Fitting an antibody to an arginine-rich FHA domain

Arginine was the signature residue of this site, recurring across the loops and strands of an FHA domain-containing protein from Mycobacterium kubicae. The binder was an antibody Fv, numbered here sequentially along each chain. All structures and binding effects were predicted from modelled interfaces, not measured.

Target sequence: MRSRVRATVGRSSTNDIVLDDGLVSRVHAILVSTSAGVEIRDINSRNGTFVNGSRVGRALLRNGDIVTIGNTAFAVSGTELVPYRSRPAGCAPVSWRRPAW

Starting antibody: VH: QVQLQQSGPGLVKPSQTLSLTCGISGDSLSSSDNILNWLRQSPSRGLEWLGRTLLLTKVHNDYAVSMKSRITINPDTSRNQFSLQLNSVTPEDTAVYYCARIFPGESRNGYDIGDVWGRGTLVTVSS VL: QSVLTQPPSASGTPGQRVTISCSGSSSNIGSSDVNWYQQVPGKPPKLLIYYSNKRPSGVSDRFSGSKSGTSASLAISGLQSEDEADYYCEAIEAYNEDYVFGGGTKLTVL

Modelled complex:
């Protein structure tokens, strides 16, 4: 079974998931479908990719895992990353889609 | 076991194009692990990063600012290799050139993908 | 001239602890993790420390890294003759994302 890149994550507008965040590298991480599930892989980013608070080079994602890149968190839901919103009342959500820098 | 095998001429005349190739054995270039770099090392400049290619659904190239006007890196999946071209060389481009796959970090599953380097190719730029 | 500054040489006797410094700026070490590479004469570099303080599999726990502010340090405890090599620090520039290196430190074991 071959691995397939499902999405790229980064600050550059060329990514599938664009994060307008100076802590995020231009091409920061990728999501890869493997026979064992979806894996997040850090592309030697400046500030790292985190799963449940731990910095990873790569990690097989499980339902309910929290992926953090820069100031943005995602919850793993099935085979997708969805924006994770856990913040005090009254704070604006962090948008993970932005125009070009 | 993954190995990188470098090839290319060791002598290039000033103003010509330096061309090197790095073949991959023990893995496929089309594997999604592909952060593939060119670096060089000389006594006067030490170790320098030249650029990388990321073969994803698209090819993403990043080049050192000082090199970007002269450098091209191309992956070639059909030959399982990637190349470096550096235009308009001068004697200051004399160096040992390395290709490397560098993937620092730990997997949550305990798998650690270490670095792999070619043996280096001395390229001398001289008339 | 290298972007990051390292002393050109360091030395110690077997069993000693030696440190190698690496100085940068807020735009590189101050905003990036630092990697360290070991290069034995005649061989390509090899990753020794990543994420400022972690070791790949197979690297002795005698090697440790740390980072504070715009500086990083590699420490080698229990110095052995096979530690004689060149050592390079590396960081990532904040805006252009260039990988930048120190000039290297030649470690001699006396």
């Amino acid at each position: 079974m071959r691995s397939r890149v499902r999405a790229t994550v980064g600050r550059s507008s060329t990514n599938d998931i664009v994060l307008d965040d100076g802590l995020v590298s231009r091409v920061h991480a990728i999501l890869v479908s493997t026979s064992a599930g979806v894996e997040i892989r850090d592309i030697n980013s400046r500030n790292g990719t985190f799963v449940n608070g731990s910095r990873v080079g790569r990690a097989l994602l499980r339902n309910g895992d929290i992926v953090t890149i820069g100031n943005t968190a995602f919850a793993v839901s099935g085979t997708e990353l969805v924006p994770y919103r856990s913040r005090p009342a009254g704070c604006a959500p962090v948008s993970w889609r932005r125009p070009a820098w | 076991q993954v190995q990188l095998q470098q090839s290319g001429p060791g002598l290039v005349k000033p103003s010509q194009t330096l061309s090197l190739t790095c073949g991959i054995s023990g893995d496929s270039l089309s594997s999604s692990d592909n952060i593939l770099n060119w670096l060089r090392q000389s006594p006067s400049r030490g170790l320098e990063w030249l650029g990388r290619t990321l073969l994803l659904t698209k090819v993403h190239n990043d080049y050192a600012v000082s090199m970007k006007s002269r450098i091209t890196i191309n992956p070639d999946t059909s030959r399982n290799q990637f190349s470096l071209q550096l235009n308009s060389v001068t004697p200051e481009d004399t160096a040992v050139y390395y290709c490397a796959r560098i993937f620092p970090g730990e997997s949550r599953n305990g798998y650690d993908i270490g670095d792999v380097w070619g043996r280096g190719t001395l390229v001398t730029v001289s008339s | 001239q290298s972007v990051l500054t390292q002393p050109p040489s360091a030395s110690g006797t077997p069993g000693q602890r030696v440190t190698i410094s690496c100085s940068g700026s807020s735009s590189n070490i101050g905003s990036s993790d630092v990697n360290w590479y070991q290069q034995v004469p005649g061989k390509p570099p090899k990753l020794l420390i990543y994420y400022s303080n972690k070791r790949p599999s197979g690297v002795s726990d005698r090697f440790s890294g740390s980072k504070s502010g715009t500086s990083a340090s590699l420490a080698i405890s229990g110095l052995q003759s096979e530690d004689e090599a060149d050592y390079y620090c590396e960081a990532i520039e904040a805006y252009n994302e260039d990988y930048v290196f120190g000039g290297g430190t030649k470690l001699t074991v006396l």

Each step made replacements in the best design so far, called the parent sequence, and was judged against it.

Step 1. Light-chain Y51E + Y99R was predicted to be a wash. In CDR-L2, Y51 had packed against target R55; glutamate kept that packing and added a salt bridge, but sat near the like-charged target D42. In CDR-L3, arginine gave up the tyrosine's hydrogen bond and packing with target N44. Gains and losses may have cancelled, and the parent sequence stayed.

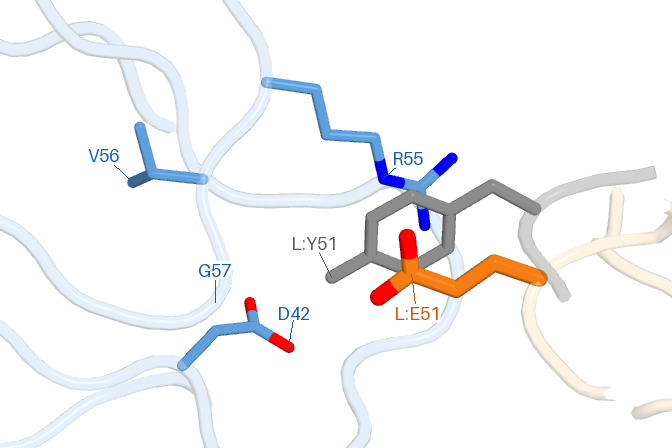
Light-chain Y51E near target D42 and R55, with the old side chain gray, the new one orange and target residues blue. Throughout, dashed lines are the polar contacts of just the one model drawn; the text follows the consensus of the predictions, so the two can differ.

Step 2. The model suggested that heavy-chain D33M + R108Y, with light-chain S32T, left affinity lower than before. In CDR-H1, D33 had formed salt bridges with target R41 and R58, and in CDR-H3, R108 had paired with target D65. S32, in CDR-L1, had only grazed target R46. The variant could not be placed reliably, so lost charge pairing was only a plausible cause. It was discarded.

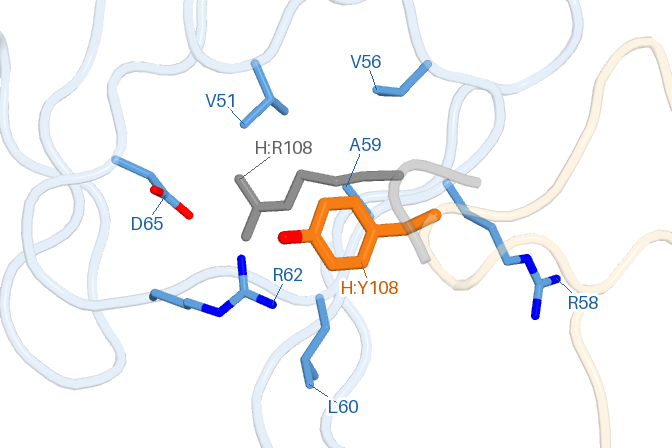
Heavy-chain R108Y, laid onto the earlier design's pose, near target R58, L60, R62 and D65.

Step 3. The predicted affinity of heavy-chain R52E + S107R came out far behind the parent sequence. R52, in CDR-H2, had lain at the edge of contact with target V27, I43 and N44, while S107, in CDR-H3, had hydrogen-bonded to the backbone of target R58. No dependable pose emerged. An arginine beside R58 might have been repelled, but either replacement could have been responsible, and neither was kept.

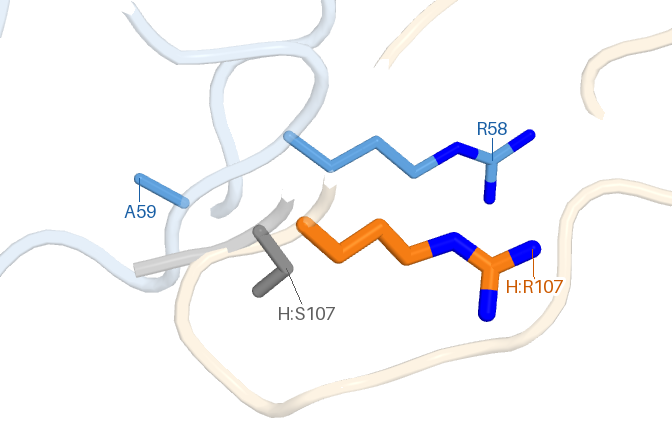
Heavy-chain S107R beside target R58 and A59.

Step 4. Once heavy-chain F103Y + light-chain S32K was made, the modelled interaction was severely undermined. F103, in CDR-H3, had only brushed target R58, as S32 had target R46. Lysine could have brought an unwelcome positive charge toward R46, but the variant's placement was too uncertain to tell. The pair was dropped.

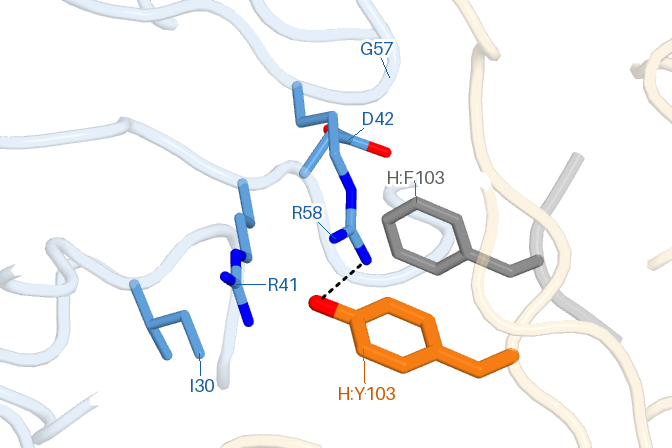
Heavy-chain F103Y near target R41, D42 and R58.

Step 5. When heavy-chain L56F + light-chain E97D went into the binder, predicted affinity rose. In CDR-H2, L56 had packed on target I30; phenylalanine spread across R6, A7, T8, I30 and V32, suggesting that a broad ring suited this strand surface. In CDR-L3, the shorter aspartate kept the salt bridge to target R11 and exchanged the one to R26 for R46. Their contributions could not be separated, and both entered the parent sequence.

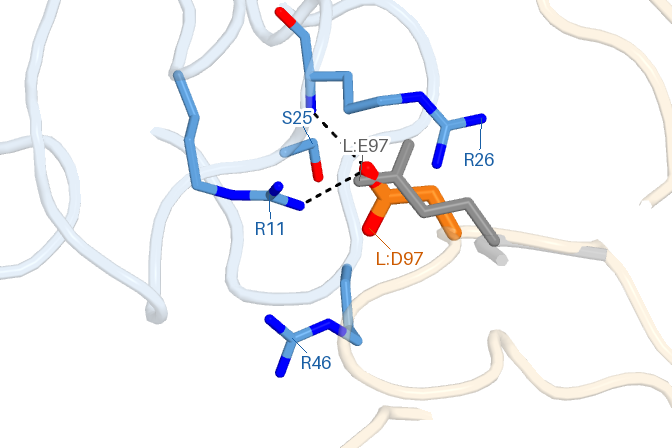
Light-chain E97D among target R11, S25, R26 and R46.

Step 6. Heavy-chain R52M was judged far worse in predicted binding. In the updated parent sequence, R52 hydrogen-bonded to the backbone of target V27 and I43. Methionine, with no side-chain donor, hardly reached them, and heavy-chain F103 lost its packing on I43. This lone replacement suggested that the arginine was an anchor, even on so positive a target. R52 stayed.

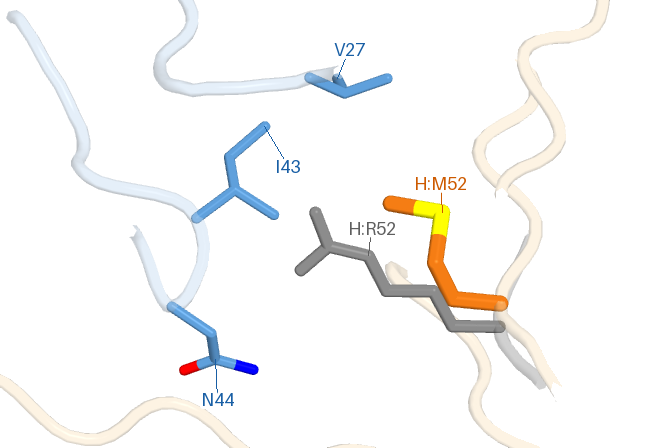
Heavy-chain R52M near target V27, I43 and N44.

Step 7. Heavy-chain I102F + N109D, with light-chain D97E, was a probable improvement in the model. The restored glutamate again bridged target R11 and R26. In CDR-H3, position 102 skimmed target N44 before and after, while D109 lay loosely by target L60 and R62, where a negative charge may have helped. Heavy-chain L54 gained packing on target V27 and I43, and F56 shifted toward V5. No single cause stood out, and all three were carried forward.

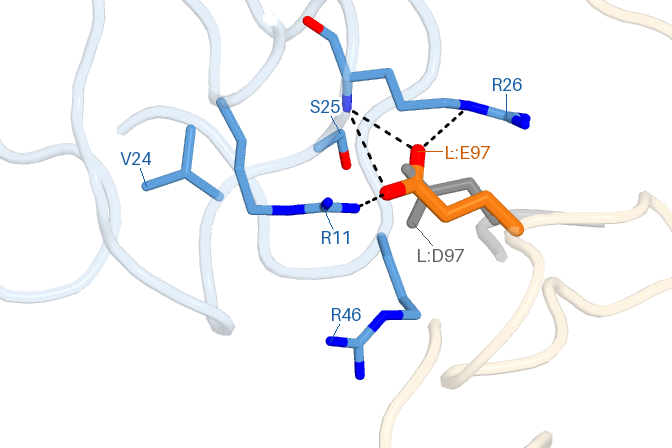
Light-chain D97E among target R11, S25, R26 and R46.

Step 8. The model suggested that heavy-chain R108P left affinity about where it was. Arginine had formed a salt bridge with target D65 and a hydrogen bond to the L60 backbone, but also sat near positive R62. Proline made no lasting contact. Relief from repulsion may have offset the lost bonds, and the parent sequence was unchanged.

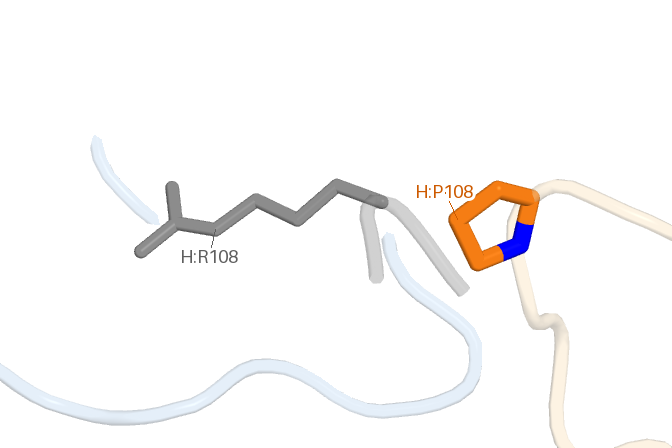
Heavy-chain R108P, with the old binder laid onto the new pose and no target residue close enough to draw.

Step 9. Heavy-chain R52S + D109F came out far behind in predicted affinity. Serine lost the arginine's hydrogen bond to the backbone of target I43, and phenylalanine lost the aspartate's faint contact with L60 and R62. Heavy-chain L54 also left target V27 and I43. This fitted a need for arginine at 52, although D109F may have contributed. Neither was retained.

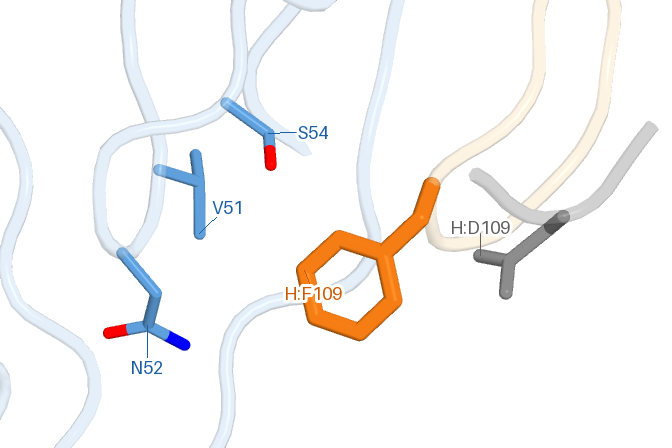
Heavy-chain D109F, with the old binder laid onto the new pose, near target V51, N52 and S54.

Step 10. With heavy-chain T57W + light-chain E97K in place, the predicted interaction was greatly weakened. T57, in CDR-H2, had packed on target V5 and hydrogen-bonded to D16, while E97 had paired with target R11 and R26. No trustworthy pose was found. Reversing a charge between arginines was a likely liability, and tryptophan may have been too bulky. The variant was set aside.

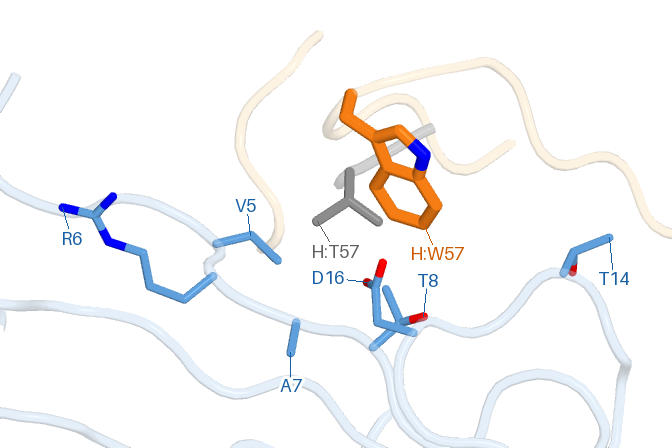
Heavy-chain T57W, laid onto the earlier design's pose, near target V5, A7 and D16.

Step 11. When light-chain N96E was introduced, predicted affinity held. This CDR-L3 position hydrogen-bonded to target R26 through its own backbone, which glutamate did equally well. The added charge found no salt bridge, so mere proximity to an arginine apparently earned little. The parent sequence kept N96.

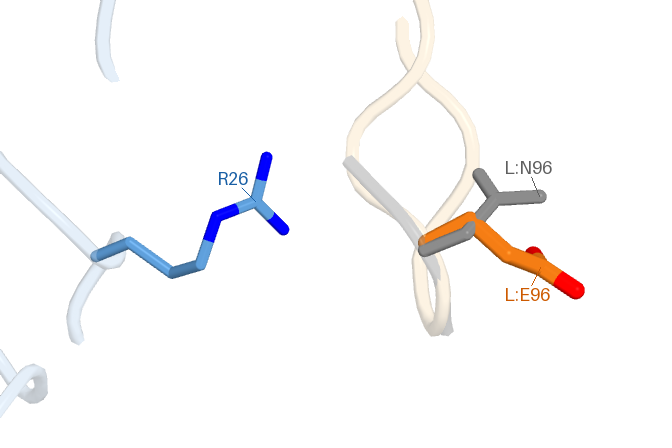
Light-chain N96E beside target R26.

Step 12. The modelled binding of heavy-chain K58N + F103Q was judged worse. K58, in CDR-H2, had hydrogen-bonded to the backbone of target T14, which the shorter asparagine scarcely reached. Position 103 remained marginal to target R58, but heavy-chain L54 lost its packing on V27 and I43. Either the missing bond or the missing ring could have unsettled the fit, and both replacements were dropped.

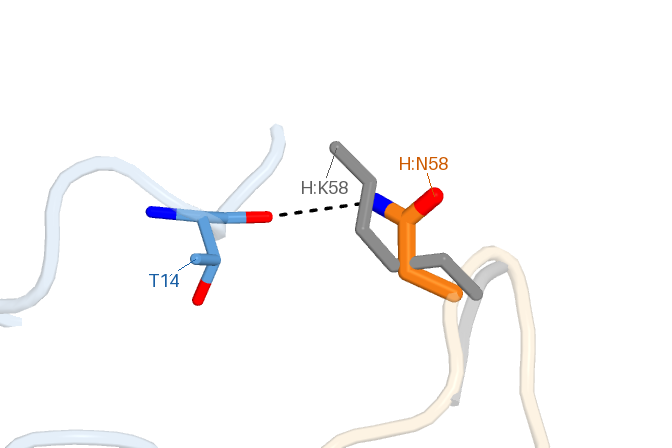
Heavy-chain K58N beside target T14.

Step 13. Heavy-chain P104A + light-chain S32E was a probable impairment, by prediction. P104, in CDR-H3, had made no stable contact, and alanine only grazed target D42, G57 and R58. Glutamate packed on target R46, and light-chain E97 gained a salt bridge there, while light-chain S31 lost its hydrogen bond to it. These contacts did not clearly explain the decline; proline may have shaped the loop. The parent sequence stood.

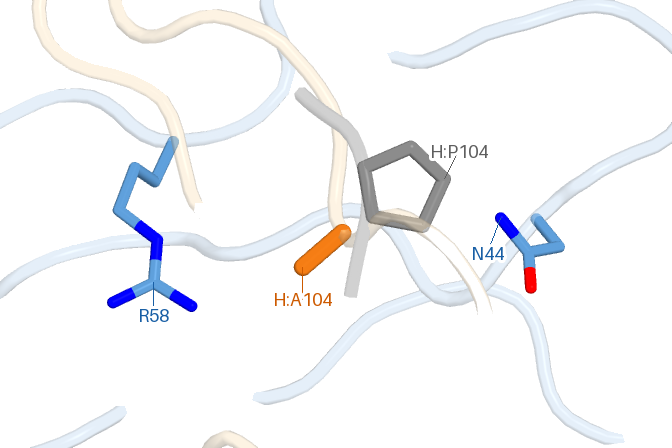
Heavy-chain P104A near target N44 and R58.

Step 14. The model suggested that heavy-chain S107V, with light-chain S32L + Y51L, left affinity much lower. Valine loosened the serine's packing on target R58. L32 gained packing on target R46, and L51 rested on R55 as tyrosine had. The contacts hardly accounted for so large a drop, though nonpolar side chains may have been poor partners for these charged residues. None was kept.

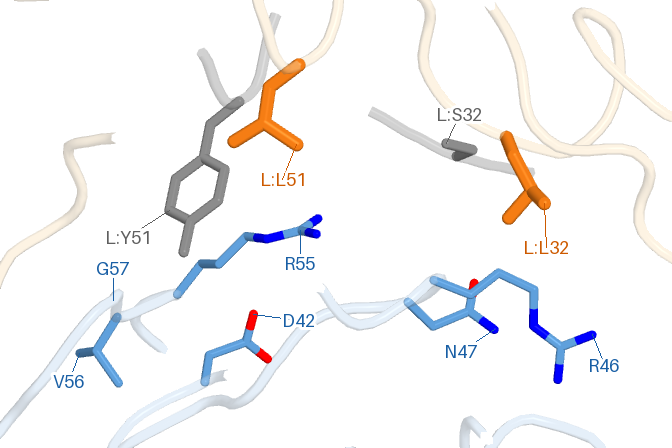
Light-chain Y51L + S32L near target D42, R46, N47 and R55.

Step 15. The predicted affinity of heavy-chain H60Y came out ahead. In CDR-H2, histidine had hydrogen-bonded to target T14 and packed on T14 and V27. Tyrosine kept that packing, bonded to the T14 backbone, and reached T8 with both packing and a hydrogen bond. Its longer, hydroxyl-tipped ring probably supplied the gain, and it was adopted.

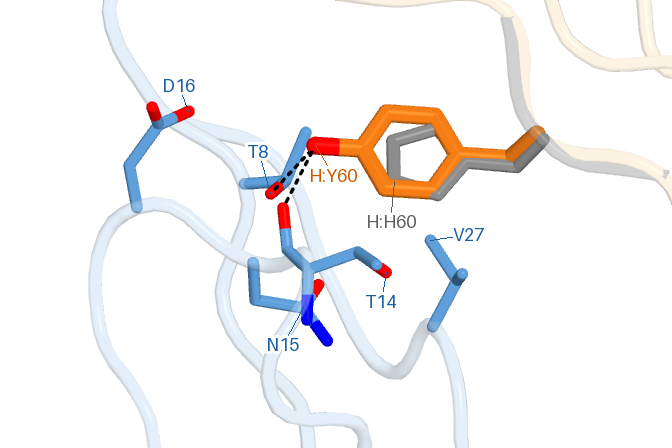
Heavy-chain H60Y among target T8, T14 and V27.

The best design overall carried heavy-chain L56F + H60Y + I102F + N109D, with the light chain back at its starting sequence. It had a confidently modelled interface and was predicted to bind far better than the start.

Final antibody: VH: QVQLQQSGPGLVKPSQTLSLTCGISGDSLSSSDNILNWLRQSPSRGLEWLGRTLLFTKVYNDYAVSMKSRITINPDTSRNQFSLQLNSVTPEDTAVYYCARFFPGESRDGYDIGDVWGRGTLVTVSS VL: QSVLTQPPSASGTPGQRVTISCSGSSSNIGSSDVNWYQQVPGKPPKLLIYYSNKRPSGVSDRFSGSKSGTSASLAISGLQSEDEADYYCEAIEAYNEDYVFGGGTKLTVL

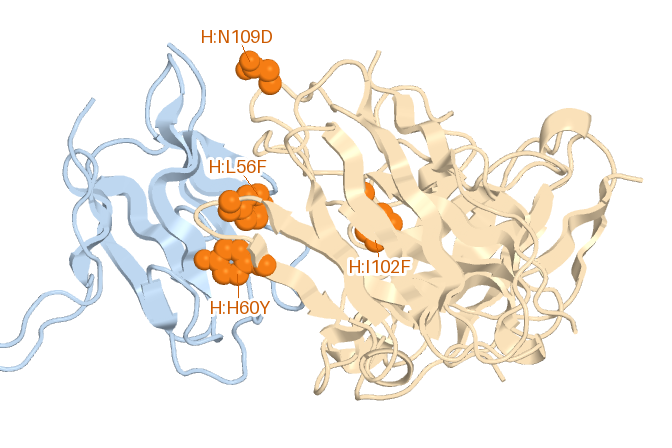
The final complex, with the target pale blue, the binder pale orange and side chains differing from the start as orange spheres.

For this target, the predictions favored a CDR-H2 that covered the patch around V5, T8, V27, I30 and I43: tyrosine at heavy-chain 60, phenylalanine at 56 and leucine at 54. They also favored keeping heavy-chain R52, and more tentatively K58, as long hydrogen-bond donors to the target backbone.

Around that patch, the preferred models paired acids with target arginines: heavy-chain D33 with R41 and R58, heavy-chain D62 with R26, light-chain D33 with R55, and light-chain 97, as glutamate or aspartate, with R11. Heavy-chain 108 and light-chain 96 tolerated the replacements tried alone there.

The clearest thing to avoid was replacing heavy-chain R52. On weaker evidence from combined replacements, the predictions also discouraged removing or reversing paired acids, placing positive charges beside target arginines, and changing light-chain S32 or heavy-chain F103 and S107.